Biochemist: The target is a bacterial DUF503 domain-containing protein, and the site mixes acidic and hydrophobic side chains along a helix and neighboring strands. How does a nanobody satisfy both?

Target sequence: MQISICKINARIYASHSLKEKRRVISSIKDKVSSKYKVSIAEVGFLDSPQLTEIGISIVSNRSKHSESVIDKVLEYIEGNFPSIEVIEIDRETIGGF

Starting nanobody: EVQLQASGGGFVQPGGSLRLSCAASGYTSKPYYMGWFRQAPGKEREFVSAISWVVGDKTYYADSVKGRFTISRDNSKNTVYLQMNSLRAEDTATYYCAPVSVRTGTPLYEDPRYWGQGTQVTVSS

In silico complex, binder last:
């Protein structure tokens, strides 16, 4: 069993309130879950009006598959949400379960 | 702490070529884009080029270097390269590598904490 995890450090450009940020984050979560079979949640900077950390995980029996899905989700977020600035990525695939 | 080491500068005649390297180490998180900036004496630093570091193959170039410079990466070596061809006197500067932010296809640059030491490129006859 392989588990790929990814943490995205990002900024929501031109957000001036928590409400504005949370609306963008909800849209990202809904559209990503609708298109990809991954778990996704905001995992940091919950009280910041501009900063966010988004966590993603996927389980698979092949690490190449789960890593490829993470790559596709990253490309999707960057290309389809003009207000997000993706800054840094921390990712890992864990096996041996 | 992130460490960025730019190298490969030198003296070259107009029309010549150089390849710059930027080795990156010390990451706990990987910057999503990496890029090159330059600063000539008495001028502000300016954006040169950027490449997606983590996923994809997107590249960006300043208009002044399009068609002459090529950015690339080797993830197995944690290194970004800048191939500079058809060099001109106006390309004379100290070249720096740094993380780059990109939003809606427009490179955004700042944050001197990641600049490290640059490498000098001098184009002169």
């Amino acid at each position: 069993m392989q588990i790929s995890i990814c943490k995205i450090n990002a900024r929501i450009y031109a957000s001036h309130s928590l409400k504005e940020k949370r609306r963008v984050i909800s849209s990202i979560k809904d559209k990503v879950s609708s298109k990809y079979k991954v778990s996704i949640a905001e995992v940091g900077f919950l009280d910041s009006p501009q900063l966010t950390e988004i966590g993603i995980s996927i389980v698979s029996n092949r690490s190449k598959h789960s890593e490829s899905v993470i790559d596709k989700v990253l490309e999707y977020i960057e290309g389809n949400f003009p207000s997000i600035e993706v800054i840094e990525i921390d990712r890992e695939t864990i096996g041996g379960f | 702490e992130v460490q960025l080491q730019a190298s490969g500068g030198g003296f070259v005649q107009p029309g010549g070529s150089l390849r710059l390297s930027c080795a990156a180490s010390g990451y706990t998180s990987k910057p999503y884009y990496m890029g090159w900036f330059r600063q000539a004496p008495g001028k502000e630093r300016e954006f040169v080029s950027a490449i997606s570091w983590v996923v994809g193959d997107k590249t960006y170039y300043a208009d002044s270097v399009k068609g002459r410079f090529t950015i690339s990466r080797d993830n197995s070596k944690n290194t970004v390269y800048l191939q500079m061809n058809s060099l001109r006197a106006e390309d004379t500067a100290t070249y720096y590598c740094a993380p780059v932010s990109v939003r809606t296809g427009t490179p955004l640059y700042e944050d001197p904490r990641y600049w490290g030491q640059g490498t000098q490129v001098t184009v002169s006859s």

Structural biologist: Carboxylates need polar partners, hydrophobic patches need cover, and exposed strand backbone invites hydrogen bonds. All structures and outcomes here are predictions from modeled complexes, not measurements. Numbering is sequential along each chain, and each candidate is compared with the reference, the best design so far.

Biochemist: Does T104S, in CDR3, make a weaker or stronger partner?

Structural biologist: Apparently neither, by prediction. Threonine rests against target P82 and serine only grazes it, so that contact seems dispensable.

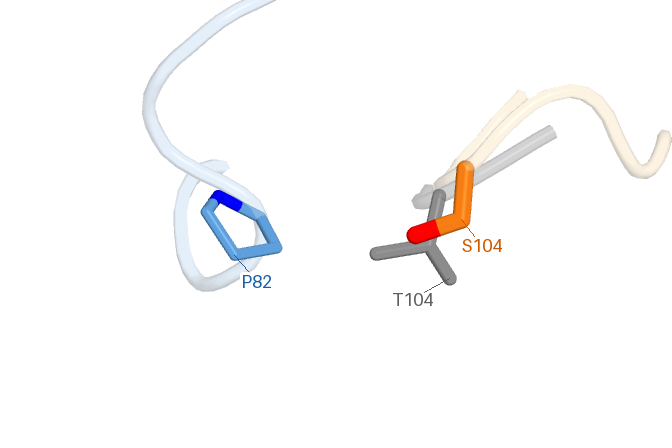
T104S beside target P82, with the old side chain gray, the new one orange and target residues blue. Dashes in these pictures mark polar contacts in a single prediction; the text goes by what most predictions agree on, which may be fewer bonds.

Biochemist: Rate Y32A with S101A for affinity.

Structural biologist: Negative, most likely, and the model finds no reliable pose. In CDR1, Y32 hydrogen-bonds to target E78 and covers V86 and I89; in CDR3, S101 hydrogen-bonds to target E85. Alanines lack those hydroxyls and the ring, but either substitution could be responsible.

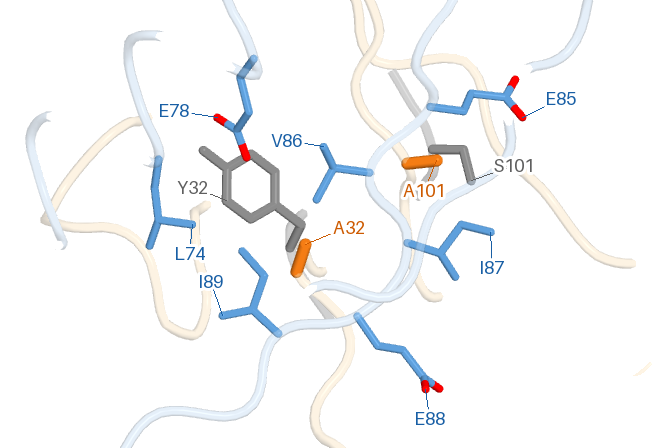
Y32A and S101A with target E78, E85, V86 and I89.

Biochemist: Classify Y32W with V54R: enhancing, neutral or detrimental?

Structural biologist: Strongly detrimental in the prediction, with no dependable docking. Tryptophan may be too bulky for the tyrosine's place, while arginine brings charge where CDR2's V54 meets hydrophobic target I89.

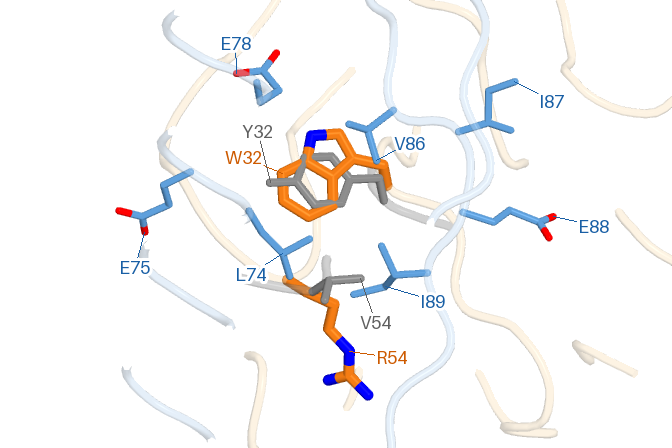
Y32W and V54R with target E78, V86 and I89.

Biochemist: Is Y33I with V102D weaker or stronger?

Structural biologist: Much weaker, the model suggests, and its placement is uncertain. Isoleucine cannot replace the hydrogen bond from CDR1's Y33 to target E78. In CDR3, V102 skims target E85, which might repel an aspartate.

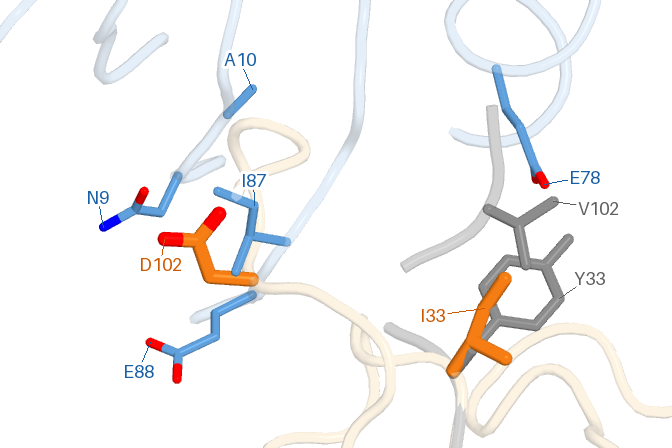
Y33I and V102D laid onto the earlier pose, with target E78, I87 and E88.

Biochemist: How does P31F rate?

Structural biologist: Negative, most likely. This CDR1 proline only brushes target I87 and E88, and phenylalanine finds no lasting contact. Binder S29 leaves target E88, and Y32 loses its backbone hydrogen bond to target I87, so proline probably shapes the loop for strand pairing.

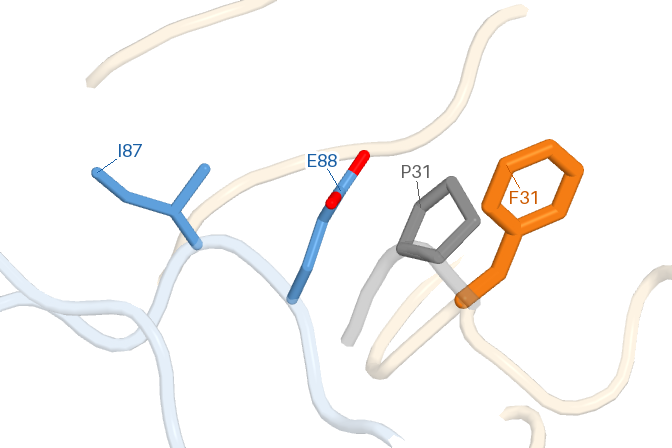
P31F with target I87 and E88.

Biochemist: How would you classify V102I?

Structural biologist: Strongly enhancing, as modeled, and it becomes the reference. Where valine skims target E85, isoleucine makes a backbone hydrogen bond. Binder R103 gains a bond to target I84's backbone, L108 settles on target I87, and Y109 bonds to target E88. The extra carbon may reseat CDR3, outweighing the loss of Y32's bond to target E78 and S101's packing on E85.

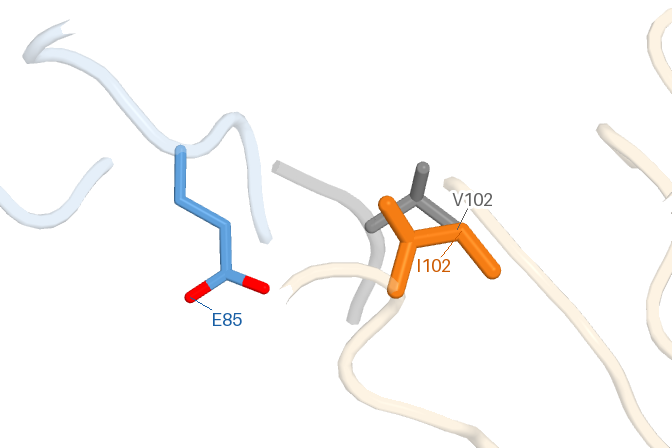
V102I with target E85.

Biochemist: Is S52N with T104L weaker or stronger?

Structural biologist: Apparently neither, in the model, so both are left behind. Neither original residue holds a steady contact in the reference. CDR2's N52 now grazes target E78, and L104 lies against target Y13 and P82. However, binder S101 loses its bond to target E85, and R103 trades target P82's backbone for an E85 salt bridge near the like-charged R11.

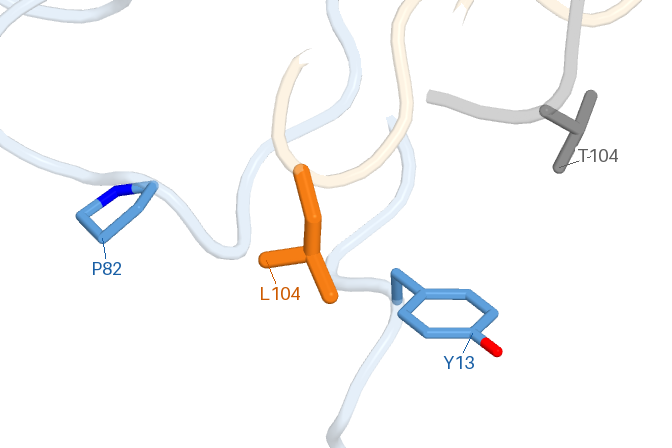
T104L with target Y13 and P82, the old binder laid onto the new pose.

Biochemist: Rate V55N.

Structural biologist: Negative, by prediction. This CDR2 valine nestles against D71, L74 and E75 on the target helix, which asparagine hardly reaches. Despite the acids, the spot seems to prefer a nonpolar side chain that fits.

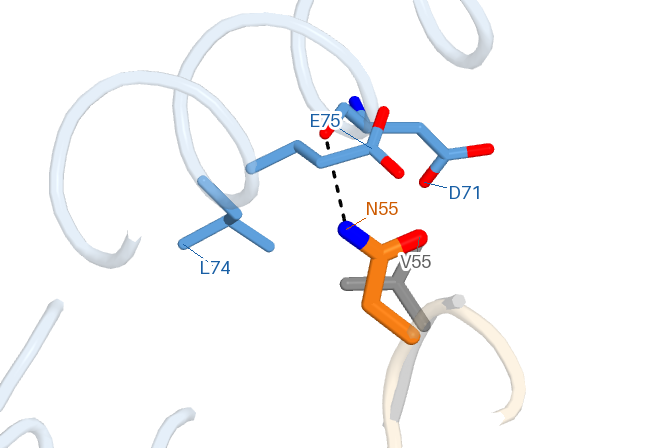
V55N with target D71, L74 and E75.

Biochemist: Classify Y33V with R103D.

Structural biologist: Predicted to be severely detrimental, without a trustworthy pose. Valine cannot hydrogen-bond to target E78. CDR3's R103 bonds to the backbone of target P82 and I84 and lies against E85; aspartate is shorter and reverses the charge. Either change could account for it.

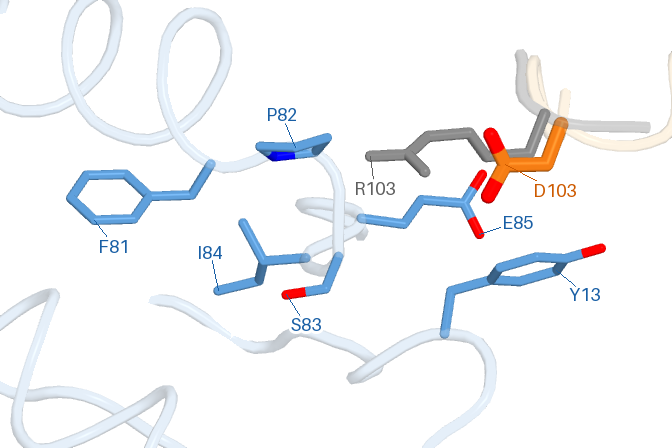
R103D laid onto the earlier pose, with target P82, I84 and E85.

Biochemist: Is L108A weaker or stronger?

Structural biologist: Weaker, the model suggests. CDR3's leucine covers target I87, whereas alanine merely brushes E85. Binder R103 swaps its bonds to the target backbone for an E85 salt bridge near R11, and Y109 releases target E88. Leucine plausibly anchors the loop.

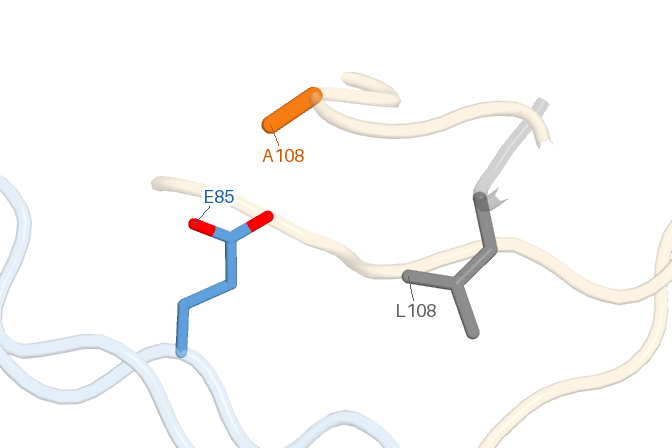
L108A with target E85, the old binder laid onto the new pose.

Biochemist: Rate S52N alone.

Structural biologist: Positive, most likely, and it joins V102I in the reference. Serine has no steady partner, but the longer asparagine hydrogen-bonds to target E78. Binder Y32 regains its bond to that glutamate, while K58 loses its salt bridge there. T104L may have masked this benefit earlier.

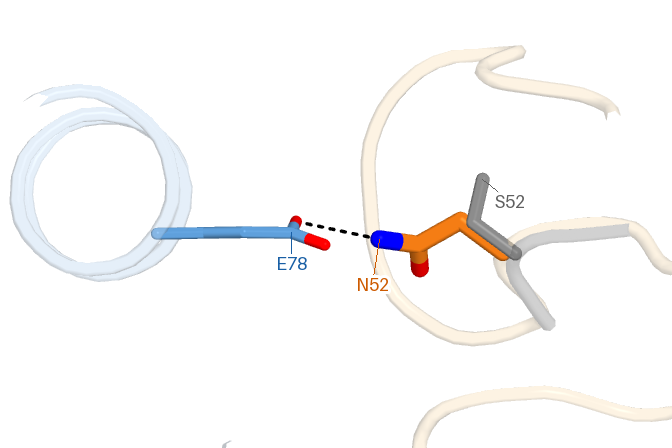
S52N with target E78.

Biochemist: Classify K30S with Y32L.

Structural biologist: Strongly detrimental, as computed. Both CDR1 positions keep their backbone pairing with the target strand, but leucine loses tyrosine's bond to target E78 and its cover of I89. That points toward Y32L, although removing a lysine near an acidic surface could contribute.

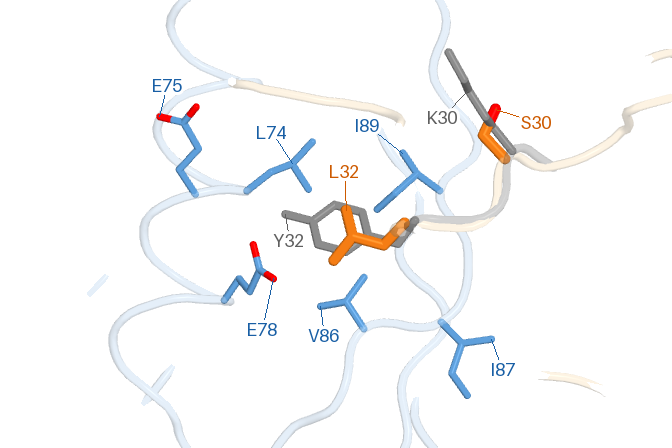
Y32L and K30S with target E78, V86, I87 and I89.

Biochemist: Is Y32I with I102L weaker or stronger?

Structural biologist: Far weaker, by prediction. I32 still covers target V86 and I89 but abandons E78, and L102 loses the backbone bond to target E85. A new bond from binder G56's backbone to target E75 apparently cannot compensate.

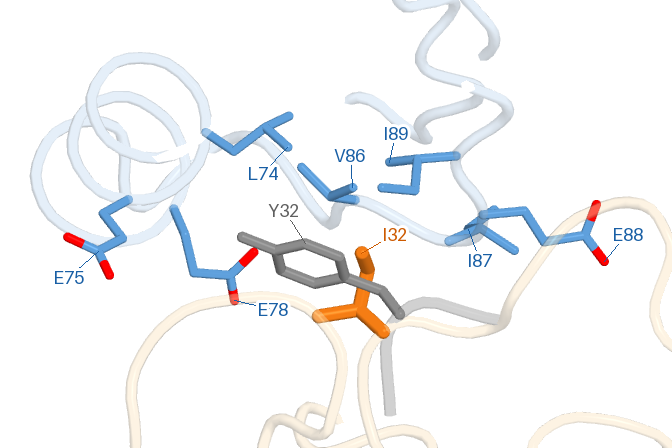
Y32I with target E78, V86 and I89.

Biochemist: Rate S29H with N52Y.

Structural biologist: Very negative, most likely. In CDR1, histidine keeps serine's contact with target E88 and adds D90. Y52 only skims target E75 and E78, and neither it nor binder Y32 now bonds to E78. The bulky ring may disturb that arrangement, though its effect is not isolated.

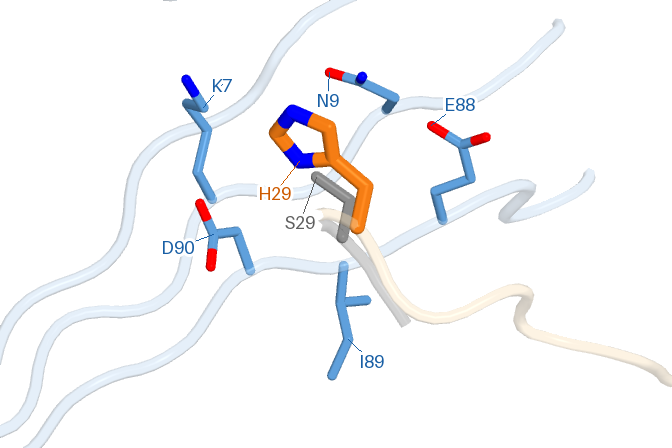
S29H with target E88 and D90.

Biochemist: Classify S29P with R103H.

Structural biologist: Neutral in the model, and not retained. Proline still meets target E88. Histidine keeps target Y13 and makes a backbone bond to E85, giving up arginine's bond to P82, while binder Y32 loses target E78. The contacts do not explain why this costs so little.

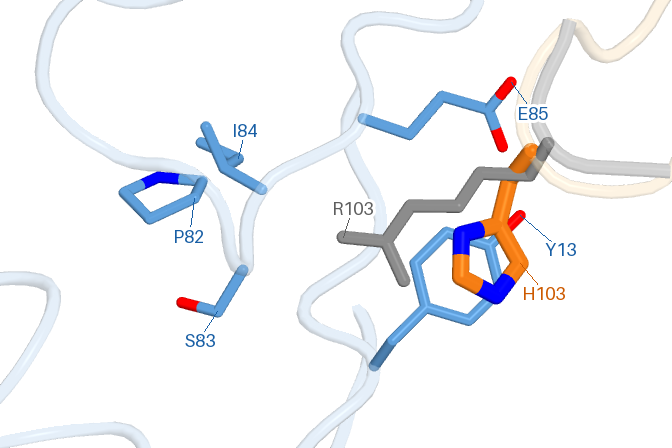
R103H with target Y13, P82 and E85.

Biochemist: Is Y109K weaker or stronger?

Structural biologist: Apparently neither, as computed, so tyrosine stays. Its hydrogen bond from CDR3 to target E88 disappears, and lysine finds no stable partner despite its complementary charge. That bond seems optional.

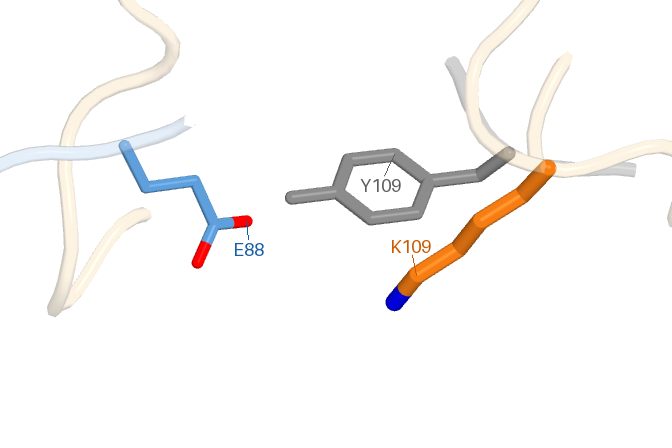
Y109K with target E88.

Biochemist: Rate G105L with E110D.

Structural biologist: Positive, most likely, and both enter the reference. Neither CDR3 position touches the target steadily before or after, so contacts offer no explanation. Loop shape might matter, but neither substitution can take individual credit.

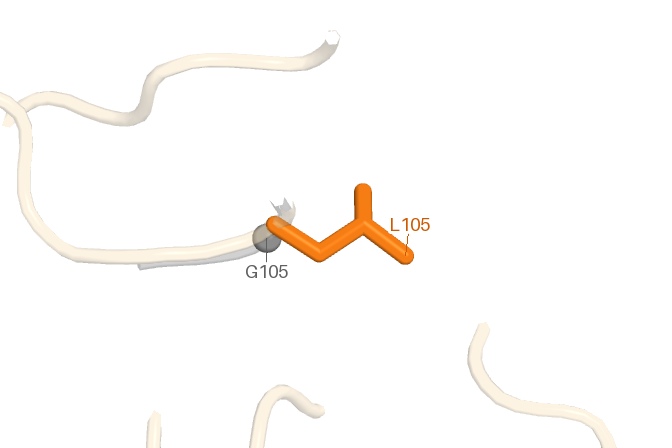
G105L, with no target residue close enough to draw.

Biochemist: Classify V55P.

Structural biologist: Strongly detrimental, by prediction. Proline keeps target D71 but loses L74 and E75, and binder V54 comes off target I89. Proline's constrained backbone probably distorts CDR2, so being nonpolar is not enough.

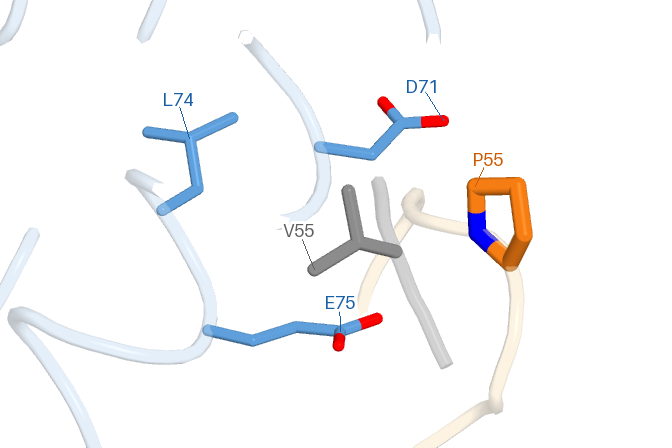
V55P with target D71, L74 and E75.

Biochemist: Which design comes out best overall?

Structural biologist: The one carrying S52N, V102I, G105L and E110D. It is predicted to bind far better than the start, with a confidently modeled interface.

Its sequence: EVQLQASGGGFVQPGGSLRLSCAASGYTSKPYYMGWFRQAPGKEREFVSAINWVVGDKTYYADSVKGRFTISRDNSKNTVYLQMNSLRAEDTATYYCAPVSIRTLTPLYDDPRYWGQGTQVTVSS

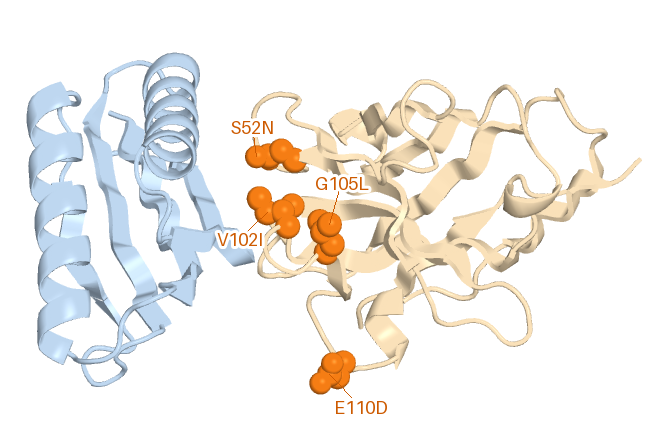
The final complex, with the target pale blue, the binder pale orange and side chains that differ from the start as orange spheres.

Biochemist: What does this target want from a binder?

Structural biologist: The predictions favor backbone pairing of binder K30 and Y32 with target I89 and I87, apparently supported by P31. Binder tyrosines 32 and 33 offer target E78 both packing and hydroxyls; every replacement fares worse, though always alongside another substitution. Asparagine is favored at binder 52, although its E78 bond is not evident in the final model.

The models also favor fitted hydrophobic side chains on the binder: V55 against the helix, V54 on target I89, L108 on target I87, and isoleucine at 102, where the backbone joins S101 and R103 in engaging target E85. Binder positions 29, 104 and 109 look more tolerant. The predictions argue against asparagine or proline at 55, phenylalanine at 31 and alanine at 108, and less certainly against acids at 102 or 103, beside the target's own carboxylates.